Interviewer: What surface does this nanobody cover?

Designer: A helical face and a neighbouring strand edge on an NAD(P)-binding domain-containing protein from Streptococcus equinus. Every structure here is predicted, and every binding outcome is inferred from those structures, never measured.

Interviewer: The target sequence is: MANISIFGKGNMAQALKARYEEAGNTVTLIGHEADALLGEIVILAVPYPAVDDILSKYASALNGKIVVDITNPLDFNTLCQL

The starting nanobody is: QVQLQESGGGLVQAGGSLRLSCAASGRTSSSYMMAWFRQTPGKEREFVAAITLSRDKPLYADSVKGRLTISRGNAKNTVSLQMNVLKPDDTAVYYCAAIQLVGLRLYSYWGQGTQVTVSS

This is the structural model for those sequences.
Amino acid sequence: MANISIFGKGNMAQALKARYEEAGNTVTLIGHEADALLGEIVILAVPYPAVDDILSKYASALNGKIVVDITNPLDFNTLCQL
Amino acid sequence: QVQLQESGGGLVQAGGSLRLSCAASGRTSSSYMMAWFRQTPGKEREFVAAITLSRDKPLYADSVKGRLTISRGNAKNTVSLQMNVLKPDDTAVYYCAAIQLVGLRLYSYWGQGTQVTVSS
Repeated sequence: MANISIFGKGNMAQALKARYEEAGNTVTLIGHEADALLGEIVILAVPYPAVDDILSKYASALNGKIVVDITNPLDFNTLCQL
Repeated sequence: QVQLQESGGGLVQAGGSLRLSCAASGRTSSSYMMAWFRQTPGKEREFVAAITLSRDKPLYADSVKGRLTISRGNAKNTVSLQMNVLKPDDTAVYYCAAIQLVGLRLYSYWGQGTQVTVSS
């Protein structure tokens, strides 16, 4: 049981939220107002141009977190095995 | 376990230029990005610029576009911030950060900062 934060609000982000909530996790979708506390697992469900913007802008808050970019097949495959 | 050392800060008149440098040492092979932030007393640290090390792709805060340029430095694991047409509002402590991805975990490391003071 984990606290999961997902950046993005598109179809993939909604599908991931539903899947992980069904597995018993707490899932929060993060928008532009993201002063919200981040969970231990952070999923980037955003278009490619936004990934680096998020990583740089939230570098301090992301320290020590598991971070998965769903556009990176290695990260996504590893996340699915968790 | 990355150490970061900023250099190049100082006092400069408005309209002038400075070039900041940041050298990373230690376990640098996992570095994904390097970035610059700045902070004035009483305010939160503000993002300035970042560069992805594999793609040399820069990112900038809107407030600094066109005046500040981030680039890879001459030495390995070094980044520079060229600061042109400096304004008194650019006065701050500038911090270098390194962002590492180790497996799925992200780690951020921060330097001690270098003071930039822009006088009118």

Numbering runs sequentially along each chain, and each candidate is compared with the parent sequence, the best so far. What does the binder change Leu104Glu do?

Designer: Leu104, in CDR3, rests against target Ile66, Val68, Asp75 and Thr78, pairing backbones with Val67. The change is predicted to impair binding severely. No reliable pose emerges, perhaps because a carboxylate suits neither the hydrophobic neighbours nor Asp75.

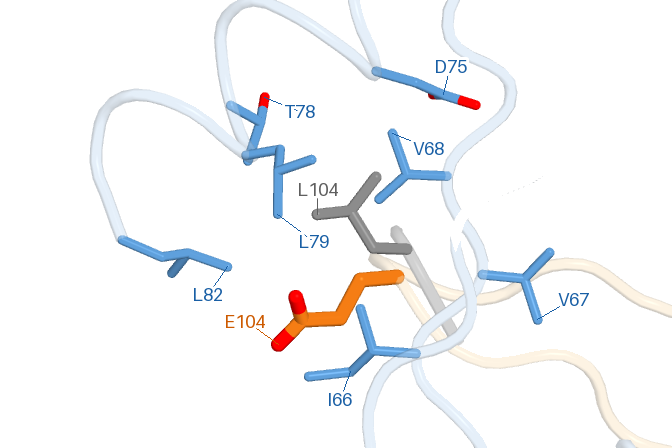
Leu104Glu overlaid on the parent pose, with the old side chain gray, the new orange, and target residues including Ile66 and Asp75 blue. Only one of the repeated predictions is pictured each time, with dashes for its possible hydrogen bonds; only those that persist from model to model count as bonds in the text.

Interviewer: And Met33Lys + Arg55Phe + Ile99Val?

Designer: Met33 in CDR1 touches target Asp52 and Ser56, Arg55 in CDR2 bonds to target Tyr48 and Asp52, and Ile99 in CDR3 meets target Ala59. This candidate is predicted to bind more weakly. Its placement is uncertain; losing Arg55's salt bridge may contribute.

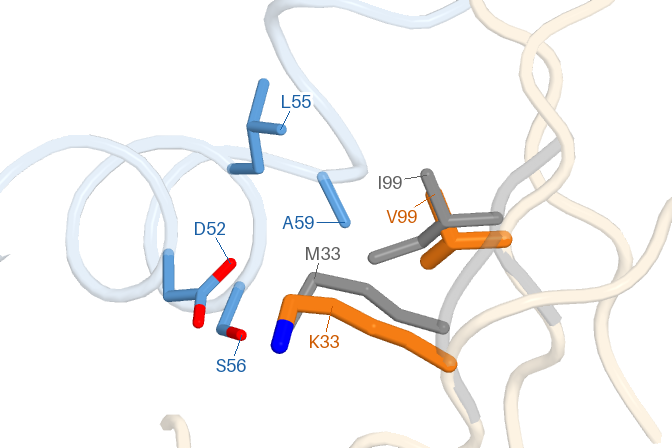
Met33Lys and Ile99Val near target Asp52, Ser56 and Ala59.

Interviewer: What about Arg55Asp + Lys57Arg + Tyr107Asn?

Designer: Arg55 pairs with target Asp52, binder Lys57 has no lasting partner, and Tyr107 touches target Gly64. Binding is predicted to diminish sharply, with no dependable pose. Placing an acid beside Asp52 plausibly causes repulsion.

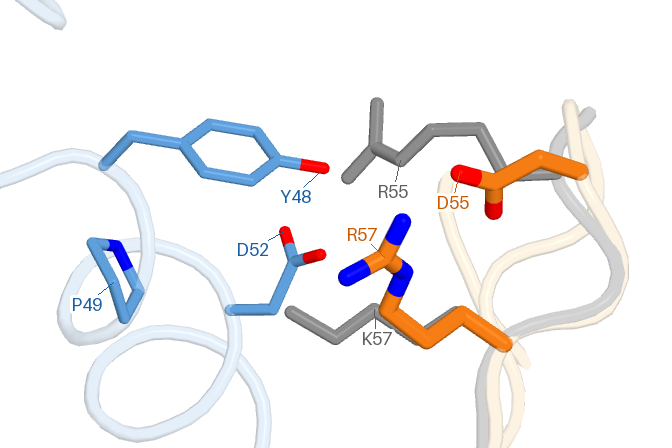
Arg55Asp and Lys57Arg overlaid on the parent pose near target Tyr48 and Asp52.

Interviewer: How does Leu104His fare?

Designer: It replaces the leucine beside target Ile66 and is far less likely to bind, by the model. No convincing complex forms, suggesting that a polar ring fits this patch poorly.

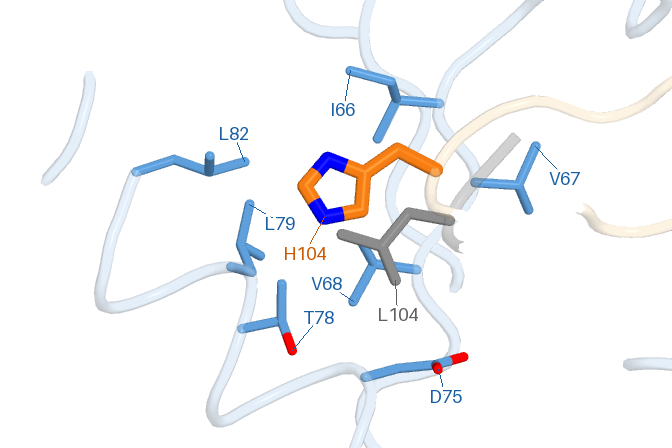
Leu104His overlaid on the parent pose near target Ile66 and Thr78.

Interviewer: And Arg55Tyr + Arg105Ser?

Designer: Arg55 bridges to target Asp52, while Arg105 bonds to target Gly64's backbone and touches Ile66. The pair is predicted to impair binding greatly. The pose is unresolved, and either lost arginine could be responsible.

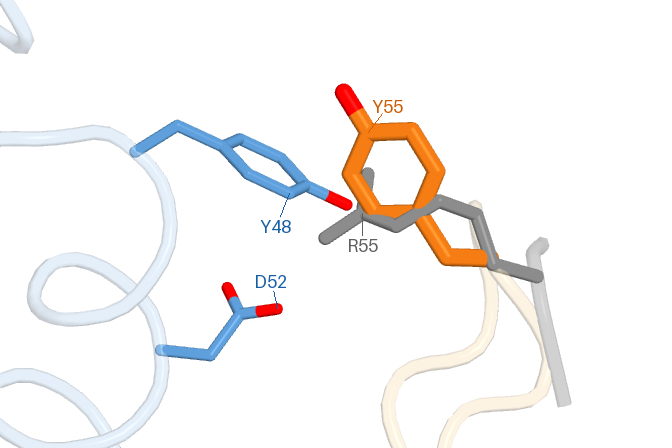
Arg55Tyr overlaid on the parent pose near target Tyr48 and Asp52.

Interviewer: What about Thr52Arg?

Designer: Binder Thr52, in CDR2, lies against target Asp52. The change is predicted to boost binding and enters the parent sequence. Arginine forms a salt bridge with that aspartate and a hydrogen bond to target Tyr48, so its charge and reach probably explain the gain.

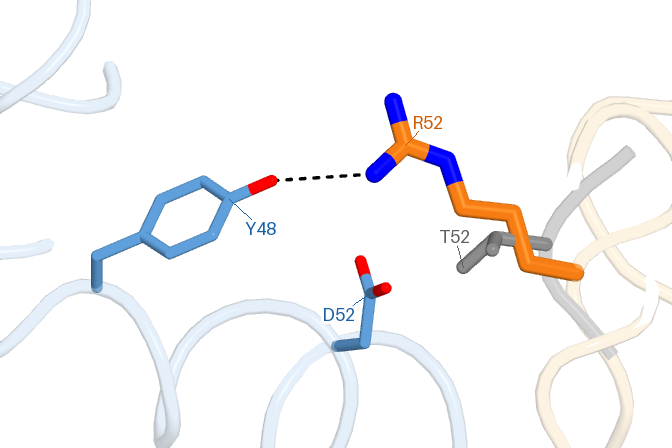
Thr52Arg beside target Tyr48 and Asp52.

Interviewer: And Ala50Ile + Ile99Val?

Designer: Ala50 in CDR2 grazes target Ser56, and Ile99 meets target Ala59. This candidate is predicted to bind much more weakly. Without a trustworthy pose, crowding at 50 and lost packing at 99 remain guesses.

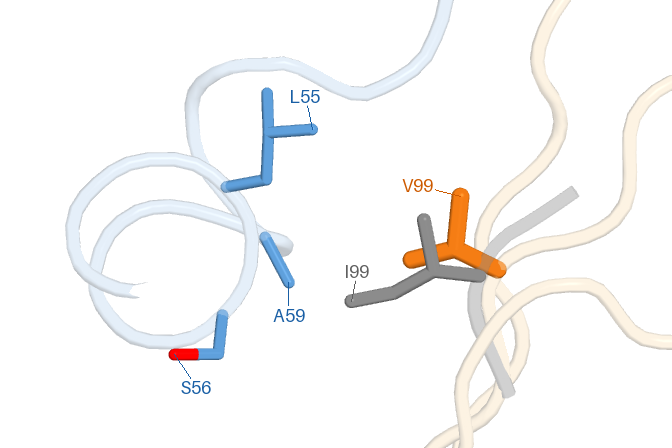
Ile99Val overlaid on the parent pose near target Ser56 and Ala59.

Interviewer: How about Leu104Thr + Leu106Tyr + Ser108Thr?

Designer: These CDR3 residues touch, respectively, the target's Ile66 patch, Leu62 and Val67, and Ala59 and Asn63. Predicted binding is about unchanged. The backbone bonds survive, and Tyr106 reaches target Leu55, perhaps offsetting contacts lost at binder positions 104 and 32.

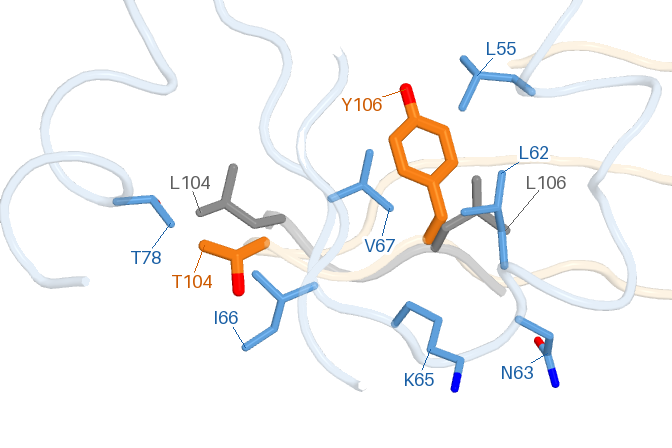
Leu106Tyr and Leu104Thr near target Leu55, Ile66 and Val67.

Interviewer: What does Met33Leu do?

Designer: Met33 contacts target Asp52 and Ser56. Leucine is predicted to diminish binding. It touches target Leu55 instead, apparently a poor exchange in this parent sequence.

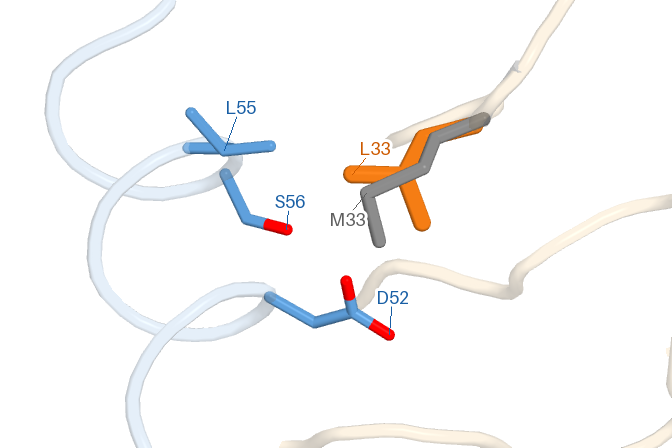
Met33Leu beside target Asp52, Leu55 and Ser56.

Interviewer: And Leu59Glu + Leu106Glu?

Designer: Leu59 in CDR2 adjoins target Asp52, and Leu106 nestles against target Leu62 and Val67. By the model, this candidate is much less likely to bind. It has no reliable placement; one glutamate may repel Asp52 while the other buries a charge.

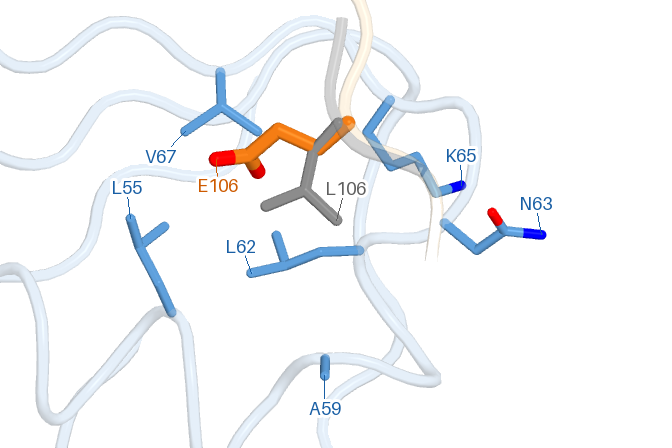
Leu106Glu overlaid on the parent pose near target Leu62 and Val67.

Interviewer: What about Arg52Asn + Arg105Trp?

Designer: Arg52 holds target Tyr48 and Asp52, and Arg105 meets target Gly64 and Ile66. The changes are predicted to impair binding heavily, leaving the pose uncertain. Losing the salt bridge probably matters, though tryptophan's bulk may too.

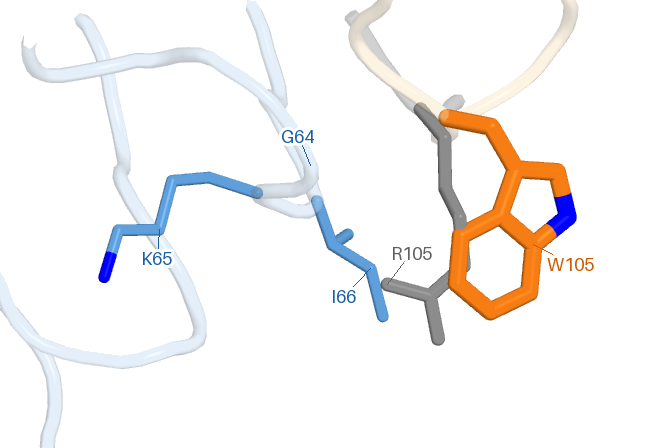
Arg105Trp overlaid on the parent pose near target Gly64, Lys65 and Ile66.

Interviewer: And Ser31Thr + Tyr32Arg?

Designer: In CDR1, Ser31 makes no lasting contact, while Tyr32 hydrogen-bonds to target Asp52 and touches Leu55. This candidate is predicted to bind more tightly and becomes the parent sequence. Arg32 keeps the Leu55 contact and forms a salt bridge with Asp52, whereas Thr31 stays unengaged. Charge pairing is a plausible reason, though neither change is isolated.

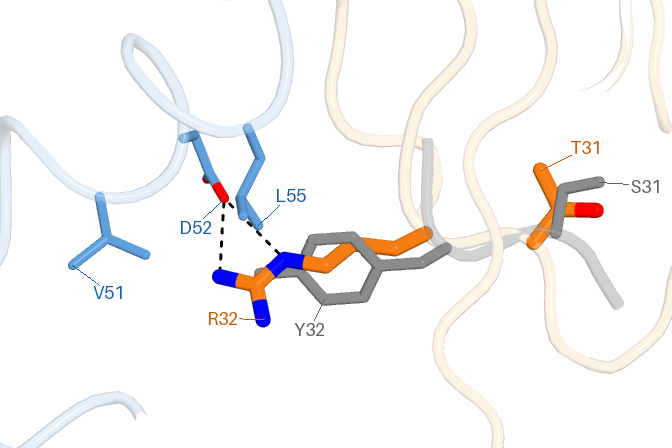
Tyr32Arg and Ser31Thr near target Val51, Asp52 and Leu55.

Interviewer: How does Leu104Ile + Arg105Ile fare?

Designer: Both old residues touch target Ile66, and Arg105 bonds to target Gly64. Predicted binding stays about level. Ile104 adds target Leu79 while Ile105 loses the hydrogen bond, so the effects may cancel.

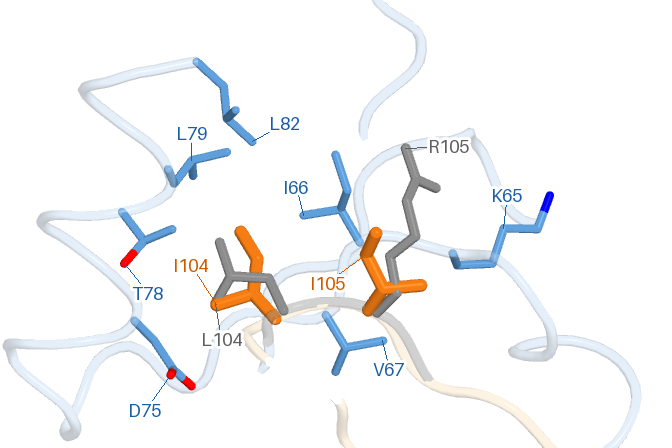
Leu104Ile and Arg105Ile near target Ile66 and Leu79.

Interviewer: And Thr31Ile + Leu53Arg + Leu104Gly?

Designer: Only Leu104 steadily engages the target, packing against Ile66, Asp75 and Thr78. The candidate is predicted to bind far more weakly. Ile31 and Arg53 find no partners, and Gly104 keeps only its backbone bond, so lost packing is a likely contributor.

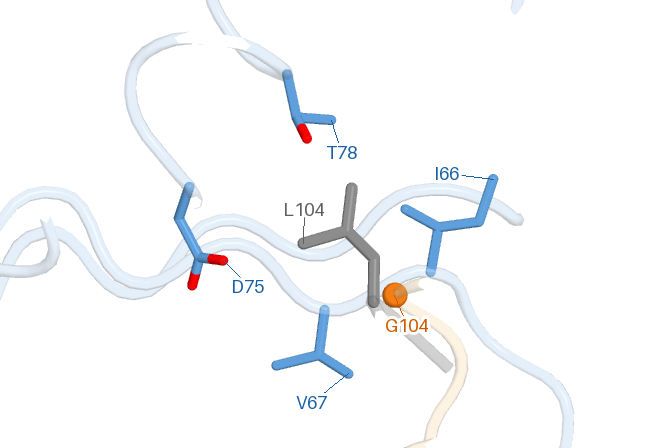
Leu104Gly beside target Ile66, Val67, Asp75 and Thr78.

Interviewer: What about Leu59Tyr + Leu104Ile + Leu106Ser?

Designer: The leucines touch, respectively, target Asp52, the Ile66 patch, and Leu62 and Val67. Together the changes are predicted to diminish binding. Tyr59 gains a hydrogen bond to target Asp52 and Ile104 keeps its patch, but small, polar Ser106 loses target Leu62, which may outweigh that gain.

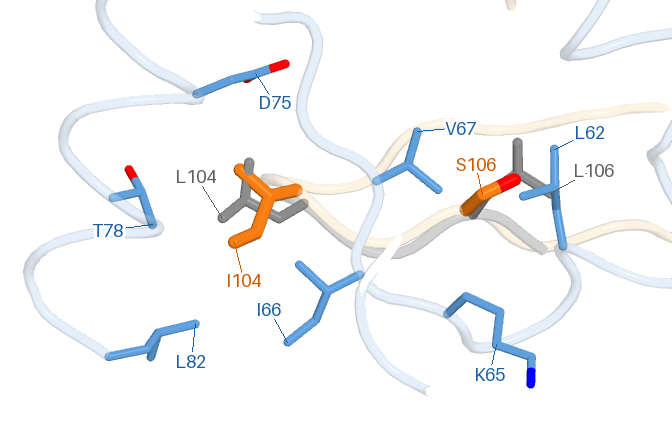
Leu104Ile and Leu106Ser near target Leu62, Ile66 and Val67.

Interviewer: And Met33Asn?

Designer: Met33 now touches only target Asp52. The candidate is about as likely to bind, by the model. Asn33 hydrogen-bonds to that aspartate, perhaps balancing contacts lost by binder Leu59 and Tyr107.

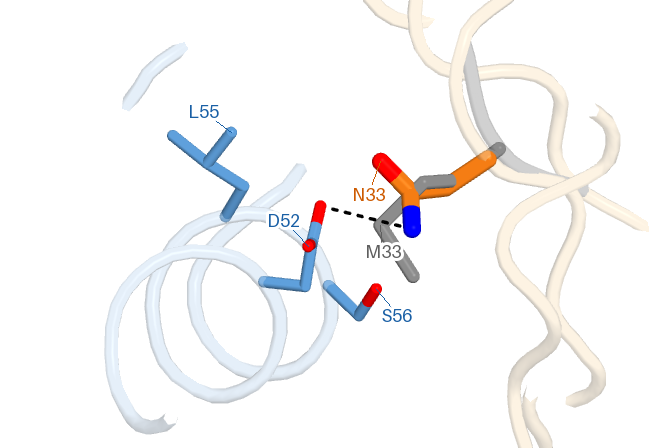
Met33Asn beside target Asp52, Leu55 and Ser56.

Interviewer: How about Leu104Gly + Leu106Phe?

Designer: Leu104 covers the target's Ile66 patch, and Leu106 its Leu62 and Val67. Predicted binding hardly moves. Gly104 again loses its packing, but Phe106 additionally reaches target Leu55, Ala59 and Asn63, so the broad ring may compensate.

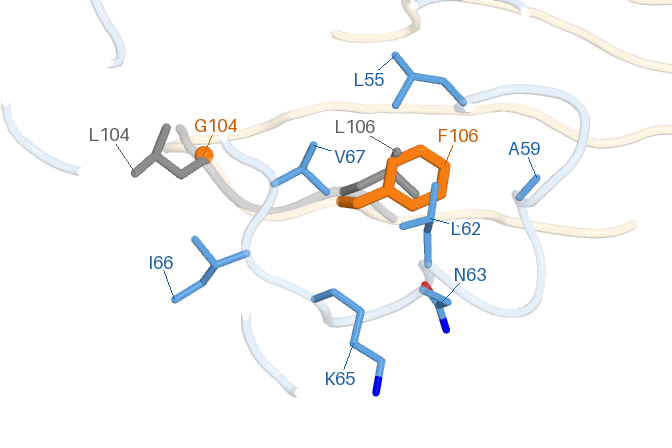
Leu106Phe and Leu104Gly near target Leu55, Ala59, Leu62 and Ile66.

Interviewer: And Met33Leu + Leu104Ile + Tyr107Asn?

Designer: The old residues meet target Asp52, the Ile66 patch and Gly64, respectively. The combination is predicted to improve binding and is kept. Leu33 touches target Asp52 and Leu55, Ile104 extends to target Leu79 and Leu82, and Asn107 only brushes target Asn63 and Gly64. Wider hydrophobic contact may help, but no single change earns the credit: Met33Leu alone is unfavorable in an earlier parent sequence.

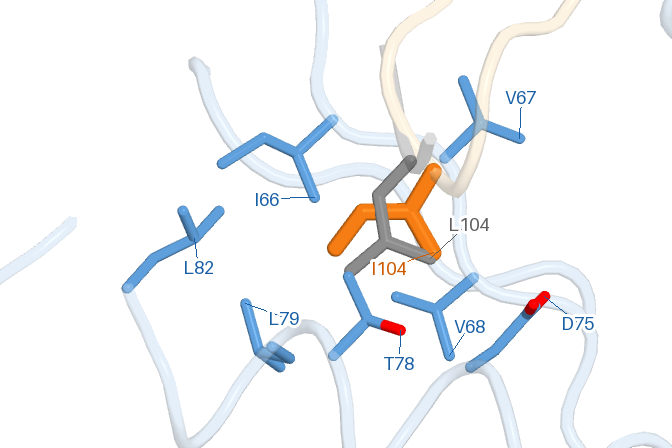
Leu104Ile near target Ile66, Leu79 and Leu82.

Interviewer: Which design is best overall?

Designer: That one, which is predicted to bind far more tightly than the start, with a confidently modelled interface. It carries Ser31Thr + Tyr32Arg + Met33Leu + Thr52Arg + Leu104Ile + Tyr107Asn, giving: QVQLQESGGGLVQAGGSLRLSCAASGRTSSTRLMAWFRQTPGKEREFVAAIRLSRDKPLYADSVKGRLTISRGNAKNTVSLQMNVLKPDDTAVYYCAAIQLVGIRLNSYWGQGTQVTVSS

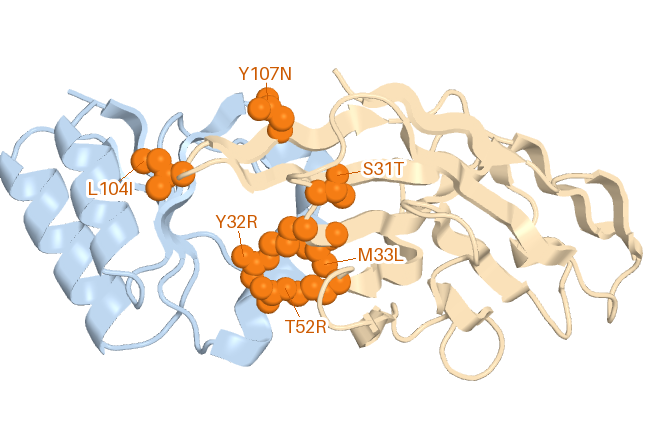
The final complex, with the target pale blue, the binder pale orange and side chains differing from the start as orange spheres.

Interviewer: So what does this target want from a binder?

Designer: The predictions favor positive charge around target Asp52 and Tyr48, supplied by binder arginines at 32, 52 and 55. They also favor a CDR3 backbone paired with target Gly64, Lys65 and Val67, carrying isoleucine or leucine at 104 and leucine, or possibly an aromatic residue, at 106. Binder Ile99 and Ser108 remain against target Ala59, while position 33 seems to depend on its surroundings.

They disfavor glutamate or histidine at 104. Less certainly, since these changes come in combinations, they disfavor acids near target Asp52, removing the CDR2 arginines, shortening Ile99, serine or glutamate at 106, and glycine at 104 without added bulk at 106.